# Substitutions in a minibinder against 50S ribosomal protein L7/L12

The target is 50S ribosomal protein L7/L12 from the Terrabacteria group.

Target sequence: MNKILNLLGLAKKARKLVLGTDTSVAMLKSNKLTLLVIATDASDSTYDKLEKKAYFYQVPVMYKFTTEELSNALGVNQVKVIGITDAGFASAILKEVERGDF

Starting binder: MSKEEFIKRYKHPIRRFRASHGEKEAEEIARKLYEEVQADLDKNISFEEFSDFVFRLVKENPNLSSEEVLKRLLEWLESQ

Backbone model:
């Protein structure tokens, strides 16, 4: 299991993430999002919207995994956008991204 | 090339770079990006200099949008 995908699974079990674009944007606007995760196969319009909003609210964005990989890791159907709401999980995920080991 | 044209042309390449897994895949994408930038801007920059800058810019700035990454990349290219 990829370390980042495992962390996403743990964050879901801990109820420290939200699923979907609209919910993630709402959490961004409420200053409750610590990391935004976007599937690599999400549409251009999804990327354009979400990257701009995340930048405005100064929330980092991570995209390394397809819809299939994210959905399998979380045990859900067709998830393209995930909002992390916990600083600890966000920090752990970003540390793994910075290391570049997958 | 204007800032807007640069961003539009390189938005997808930079997203692929940011989505890459491991140094090998990232370097392959960076080399292709370098070749395209050289064809467009003809800067006197080695691949090593270009690659070092792009890797550091992206890895050290996870909160930048791809648009902001490209704005900084273009500013750096123009200073060379």
């Amino acid at each position: 299991m990829n370390k980042i995908l495992n962390l996403l699974g743990l964050a879901k079990k801990a109820r420290k993430l939200v699923l979907g674009t609209d919910t993630s944007v709402a959490m961004l606007k409420s200053n409750k999002l610590t990391l935004l995760v976007i599937a690599t196969d999400a549409s251009d319009s999804t990327y354009d919207k979400l990257e701009k909003k995340a930048y405005f609210y100064q929330v980092p964005v991570m995209y390394k995994f397809t819809t299939e990989e994210l959905s399998n890791a979380l045990g859900v159907n067709q998830v393209k956008v995930i909002g992390i709401t916990d600083a600890g999980f966000a920090s752990a995920i970003l540390k793994e991204v910075e290391r570049g080991d997958f | 090339m204007s800032k807007e044209e640069f961003i539009k042309r390189y938005k997808h390449p930079i997203r692929r770079f940011r989505a890459s897994h491991g140094e090998k895949e990232a370097e392959e994408i960076a080399r292709k990006l370098y070749e395209e930038v050289q064809a467009d801007l003809d800067k006197n920059i080695s691949f090593e200099e270009f690659s070092d800058f792009v890797f550091r810019l992206v890895k050290e700035n996870p909160n930048l949008s791809s648009e902001e990454v490209l704005k900084r990349l273009l500013e750096w290219l123009e200073s060379q």

Every structure and outcome here reflects how a computational model sees the interface, and none comes from an experiment.

## 1. His21Thr

Binder loop residue His21 rests against target Lys64 and Phe65 and hydrogen-bonds to the Lys64 backbone. What does His21Thr do?

The mutant underperforms the starting design by a wide margin in silico, so the start remains the incumbent, or best design so far. No reliable pose emerges. Threonine may be too short to reach the histidine's partners.

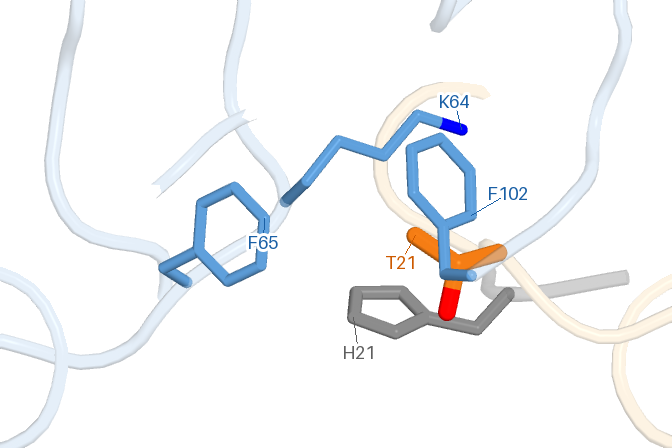
His21Thr overlaid on the incumbent's pose, with the old side chain gray, the new one orange, and target Lys64, Phe65 and Phe102 blue. Dashes in these pictures mark polar contacts in a single prediction; the description keeps to bonds found in a majority of the models.

## 2. Lys11Ile/Leu64Val

In the binder, Lys11 of helix 1 forms a salt bridge with target Asp48, and loop residue Leu64 touches target Tyr55. How does Lys11Ile/Leu64Val fare?

The modelled interaction gets much weaker, and the binder's placement becomes uncertain. Isoleucine cannot form a salt bridge and valine has less reach than leucine, so either substitution could be responsible.

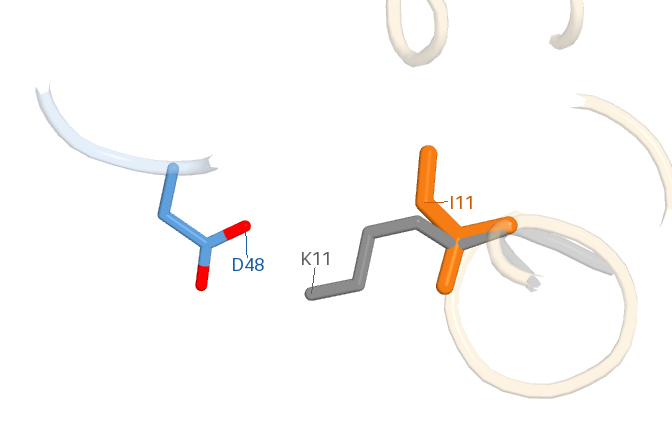
Lys11Ile overlaid on the incumbent's pose, beside target Asp48.

## 3. Arg15Asn

From binder helix 1, Arg15 forms salt bridges with target Asp44, Asp48 and Glu51 and lies against Tyr47 and Tyr63. What follows from Arg15Asn?

This mutant underperforms badly in silico, leaving no dependable complex to inspect. A short, neutral amide probably cannot replace a long cation among these acidic and aromatic groups.

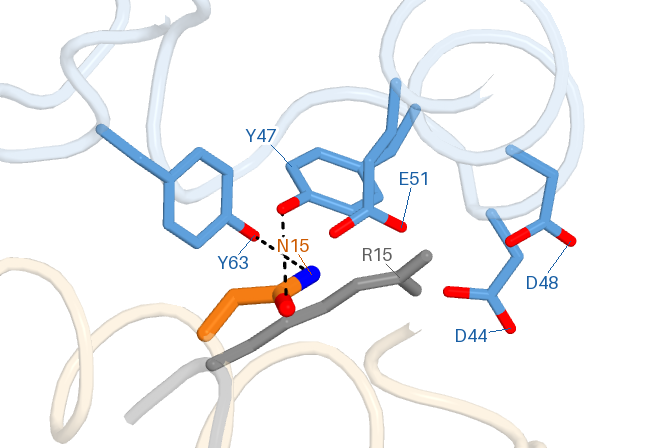
Arg15Asn with target Asp44, Tyr47, Asp48, Glu51 and Tyr63.

## 4. Arg18Glu/Leu64Met

Arg18, also in binder helix 1, pairs with target Glu51, touches and hydrogen-bonds to Tyr63, and bonds through its backbone to Lys64. Binder Leu64 meets target Tyr55. How does Arg18Glu/Leu64Met compare with the incumbent?

Its modelled interaction is far weaker, with no convincing pose. Repulsion between the new glutamate and target Glu51 is plausible, although this pair cannot separate that from the methionine's effect.

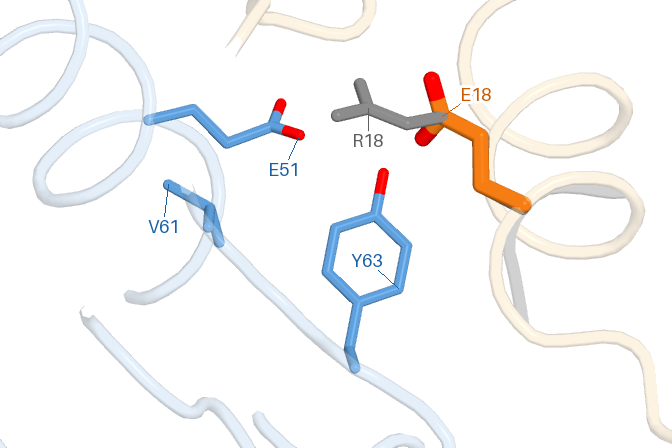
Arg18Glu overlaid on the incumbent's pose, with target Glu51, Val61 and Tyr63.

## 5. Lys11Leu/Ser66Asn

Binder Lys11 pairs with target Asp48, while Ser66 in binder helix 4 hydrogen-bonds to target Glu51 and Tyr63. What happens with Lys11Leu/Ser66Asn?

In silico, the mutant greatly underperforms, and its position on the target is unresolved. The cause could be the missing charge, disturbed hydrogen bonds at the serine's site, or both.

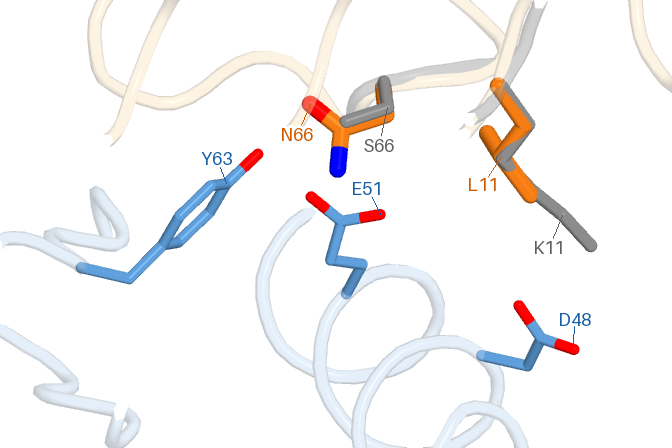
Lys11Leu/Ser66Asn overlaid on the incumbent's pose, with target Asp48, Glu51 and Tyr63.

## 6. Gly22Arg/Asn63Val

In the binder's loops, Gly22 grazes target Gly100 and Phe102, and Asn63 hydrogen-bonds to target Gln58 and touches Pro60. What is the effect of Gly22Arg/Asn63Val?

The modelled interaction weakens sharply, and no trustworthy pose remains. Replacing glycine may restrict the loop, and valine has no side-chain group for hydrogen bonding, but neither substitution is tested alone.

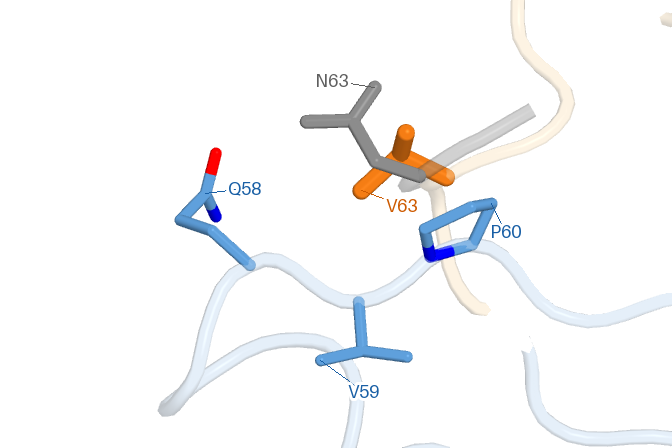
Asn63Val with target Gln58, Val59 and Pro60.

## 7. Pro62Met/Asn63Trp

Binder loop residue Pro62 sits against target Pro60 and shares a backbone hydrogen bond with Val61. Its neighbor Asn63 contacts target Gln58 and Pro60. How does Pro62Met/Asn63Trp fare?

It outperforms the incumbent in silico, and both substitutions are carried forward. Binder Met62 keeps the backbone bond and reaches target Met62, Leu94 and Val97, while binder Trp63 leans on target Gln58. A flexible, nonpolar methionine seems well suited to that hydrophobic patch, though the credit belongs to the pair.

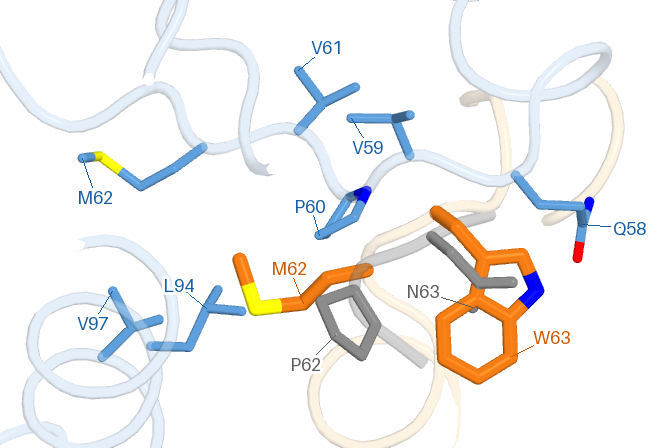
Pro62Met/Asn63Trp with target Gln58, Pro60, Val61, Met62, Leu94 and Val97.

## 8. Ser65Thr

Ser65, in the loop before binder helix 4, lies against target Glu51. What does the added methyl group of Ser65Thr do?

The modelled interaction becomes much weaker. Threonine touches target Glu51, Lys52 and Tyr55, but binder Arg18 loses target Tyr63 and binder Trp63 loses target Gln58. The branched side chain may nudge the surrounding interface out of alignment.

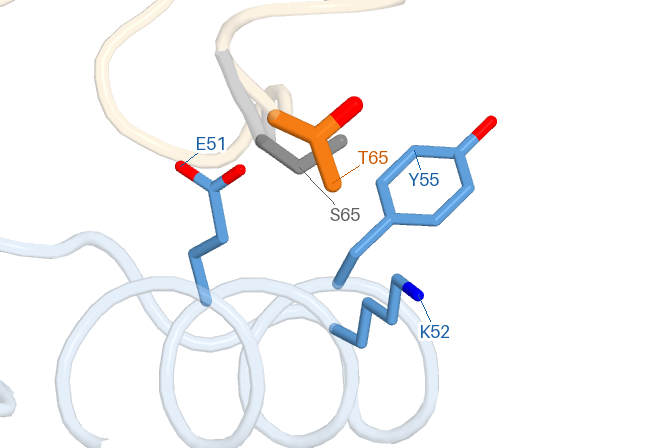
Ser65Thr with target Glu51, Lys52 and Tyr55.

## 9. Arg15Trp

In the incumbent, binder Arg15 bridges to target Asp48 and Glu51 and rests on Tyr47 and Tyr63. How does Arg15Trp compare?

It underperforms heavily in silico. Tryptophan contacts both tyrosines and target Ala42, but the salt bridges vanish and the binder shifts, gaining some packing while losing backbone hydrogen bonds to target Lys64 and Val61. Together with Arg15Asn, this suggests that the site needs positive charge as well as reach.

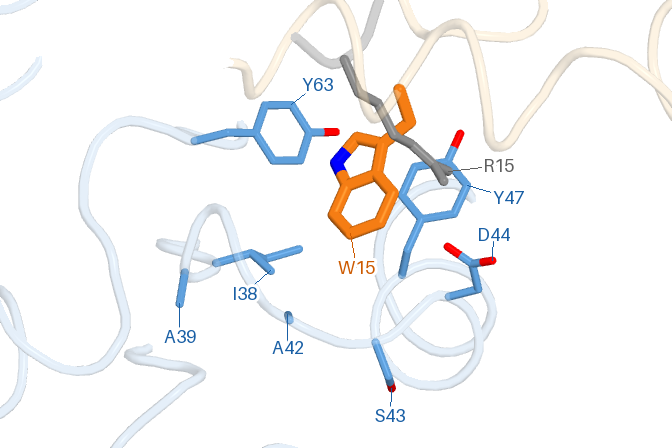
Arg15Trp with target Ala42, Asp44, Tyr47 and Tyr63.

## 10. Ser65Tyr

Binder Ser65 has target Glu51 as its packing partner. What happens when Ser65Tyr puts a ring there?

A far weaker modelled interaction results. The tyrosine meets target Tyr55 instead, and binder Trp63 gains target Pro60. However, binder Arg18 parts from target Tyr63, and the backbone bond to target Val61 breaks. As with threonine, extra bulk appears to disturb other contacts.

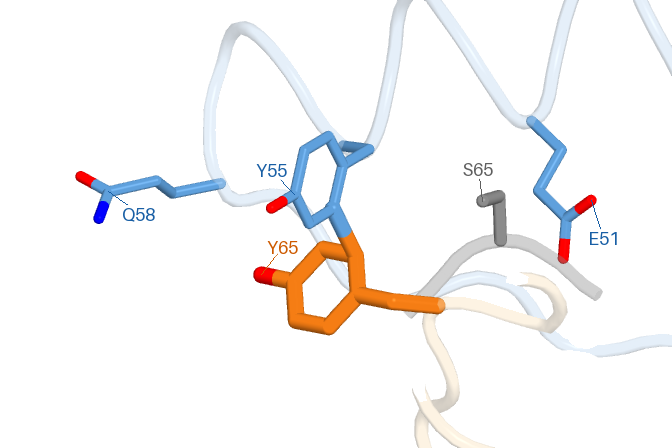
Ser65Tyr with target Glu51, Tyr55 and Gln58.

## 11. Glu23Asn

Glu23 in binder helix 2 only brushes target Gly100. What does Glu23Asn change?

The mutant falls far below the incumbent in silico. Asparagine touches target Asp101 and hydrogen-bonds to the Phe102 backbone. Other contacts appear too, but binder Arg15 and Ala19 leave target Tyr63, and binder Arg18 loses its backbone bond to target Lys64. Engaging the target's tail may draw helix 1 out of place, though the contacts do not clearly explain so large a drop.

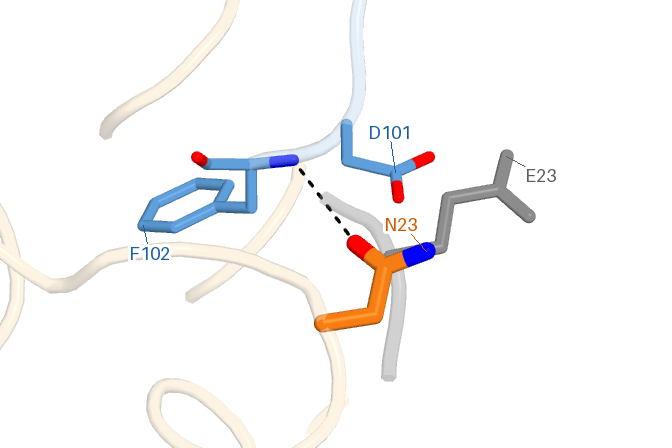
Glu23Asn with target Asp101 and Phe102.

## 12. Ser66Asn/Glu68Phe

In binder helix 4, Ser66 hydrogen-bonds to target Glu51 and Tyr63, and Glu68 lies against target Tyr55. How does Ser66Asn/Glu68Phe perform?

The modelled interaction gets much weaker. Asparagine keeps target Glu51 but bonds to Tyr47 in place of Tyr63, and phenylalanine still meets Tyr55. Among other changes, binder Arg15 trades target Glu51 for Asp44. The longer asparagine may upset this polar network, but neither mutant containing it isolates its effect.

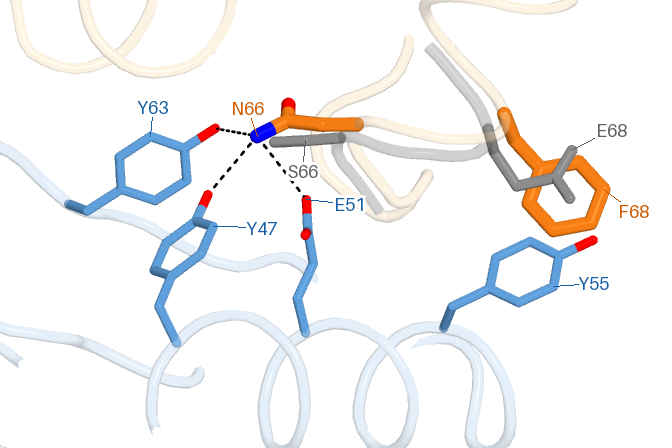
Ser66Asn/Glu68Phe with target Tyr47, Glu51, Tyr55 and Tyr63.

## 13. Arg18Glu

The side chain of binder Arg18 engages target Glu51 and Tyr63, and its backbone bonds to Lys64. What does Arg18Glu do alone?

It underperforms in silico, plainly though not drastically. Glutamate keeps the backbone bond and hydrogen-bonds to target Tyr47, but the salt bridge is gone, and both this residue and binder Ser66 lose target Tyr63. A negative charge probably suits the neighborhood of target Glu51 poorly.

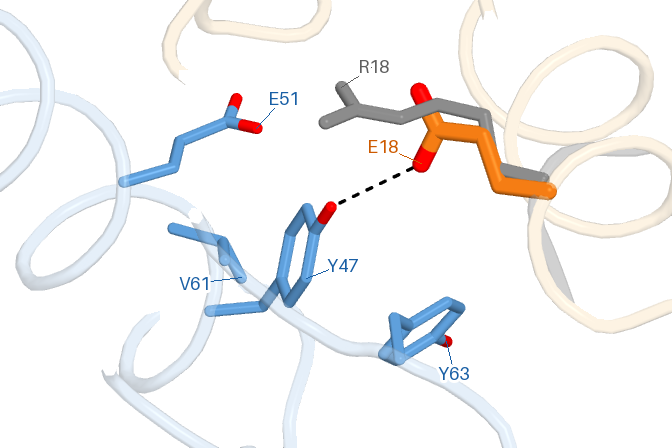
Arg18Glu with target Tyr47, Glu51, Val61 and Tyr63.

## 14. Ala19Lys/Ser20Gly

Ala19 ends binder helix 1 against target Tyr63, and the backbone of binder loop residue Ser20 hydrogen-bonds to target Lys64. What comes of Ala19Lys/Ser20Gly?

The modelled interaction weakens greatly, and the binder cannot be placed with confidence. Lysine may crowd the space that alanine fits, or glycine may loosen the loop.

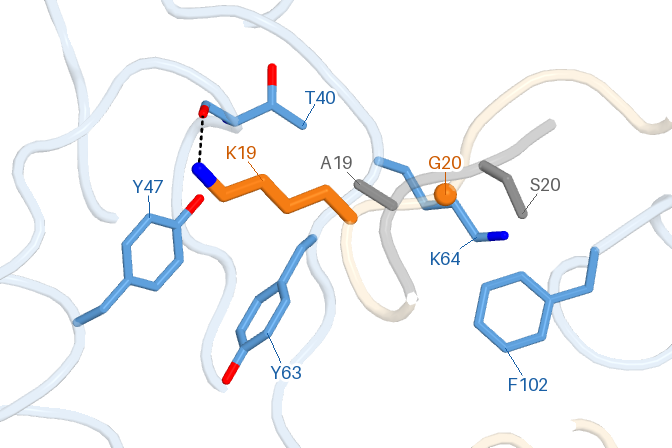
Ala19Lys/Ser20Gly with target Thr40, Tyr47, Tyr63, Lys64 and Phe102.

## 15. His21Arg

Binder His21 touches target Lys64 and Phe65 and bonds to the Lys64 backbone. How does His21Arg fare?

The modelled interaction gets stronger, and this mutant becomes the incumbent. Arginine keeps both packing partners, forms a salt bridge with target Glu69, and lies against Phe102, whose backbone now takes the hydrogen bond. Length and positive charge probably both help, consistent with the result for the short, neutral threonine.

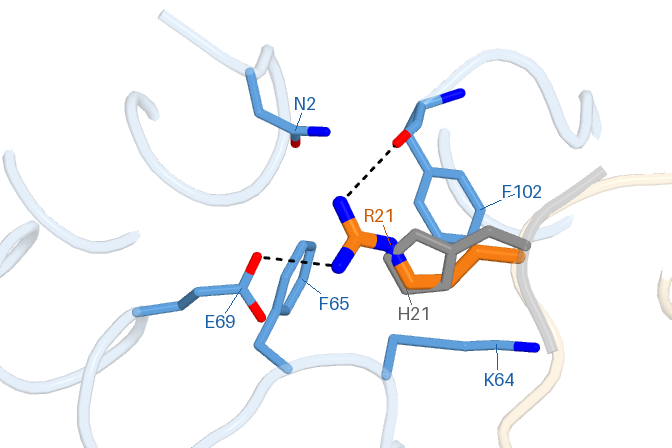
His21Arg with target Asn2, Lys64, Phe65, Glu69 and Phe102.

## 16. Arg21Lys/Ser65Pro

Binder Arg21 now contacts target Lys64, Phe65, Glu69 and Phe102, while binder Ser65 touches target Glu51. What does Arg21Lys/Ser65Pro do?

It underperforms by a large margin in silico. Lysine keeps the salt bridge and aromatic contacts but loses target Lys64 and the bond to the Phe102 backbone. Proline touches target Glu51 and Tyr55, while its loop loses target Gln58, Met62 and the backbone bond to Val61. Lysine's more limited hydrogen bonding, proline's rigidity, or both may be responsible.

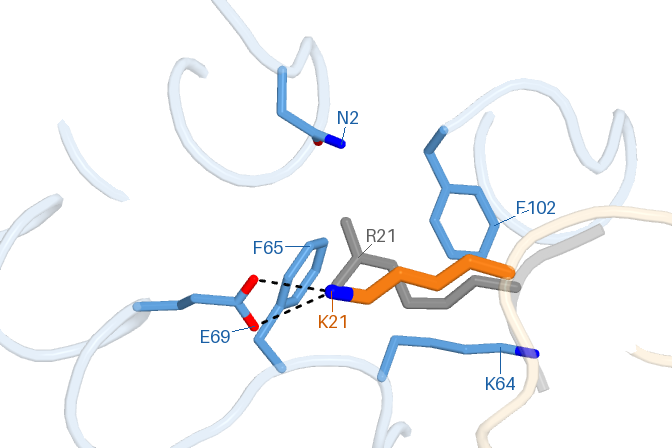
Arg21Lys with target Asn2, Lys64, Phe65, Glu69 and Phe102.

## What this target wants from a binder

The best design carries His21Arg/Pro62Met/Asn63Trp. It far outperforms the start in silico, and its interface is predicted with confidence.

Final binder: MSKEEFIKRYKHPIRRFRASRGEKEAEEIARKLYEEVQADLDKNISFEEFSDFVFRLVKENMWLSSEEVLKRLLEWLESQ

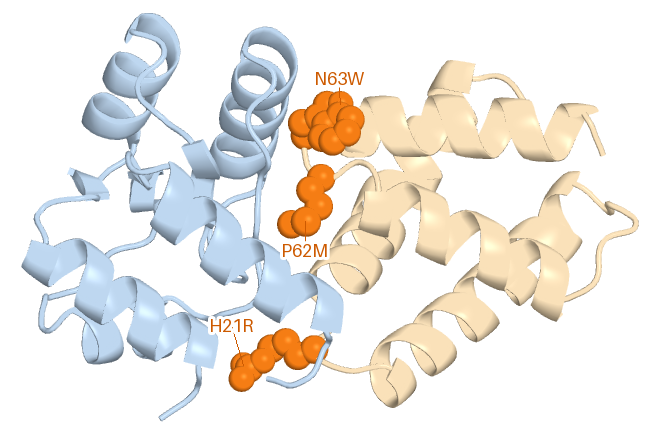
The final complex, with the target pale blue, the binder pale orange, and side chains that differ from the start as orange spheres.

The predictions favor long, positive side chains on binder helix 1, especially Arg15 and Arg18, facing the acidic and aromatic patch of target Asp48, Glu51, Tyr47 and Tyr63. They also favor arginine at binder position 21, reaching target Glu69 and Phe102, and the large hydrophobic pair of binder Met62 and Trp63, with the methionine against target Leu94 and Val97. Small serine is the best residue tried at binder position 65. Keeping binder Lys11, Ala19, Ser20 and Ser66 looks prudent, although that evidence comes only from paired substitutions.

The predictions disfavor removing or reversing the charge of the helix 1 arginines, shortening binder position 21, enlarging position 65, and replacing Glu23 with asparagine. They also argue against gaining local contacts at the expense of those with target Tyr63 or of the backbone hydrogen bonds to target Val61 and Lys64.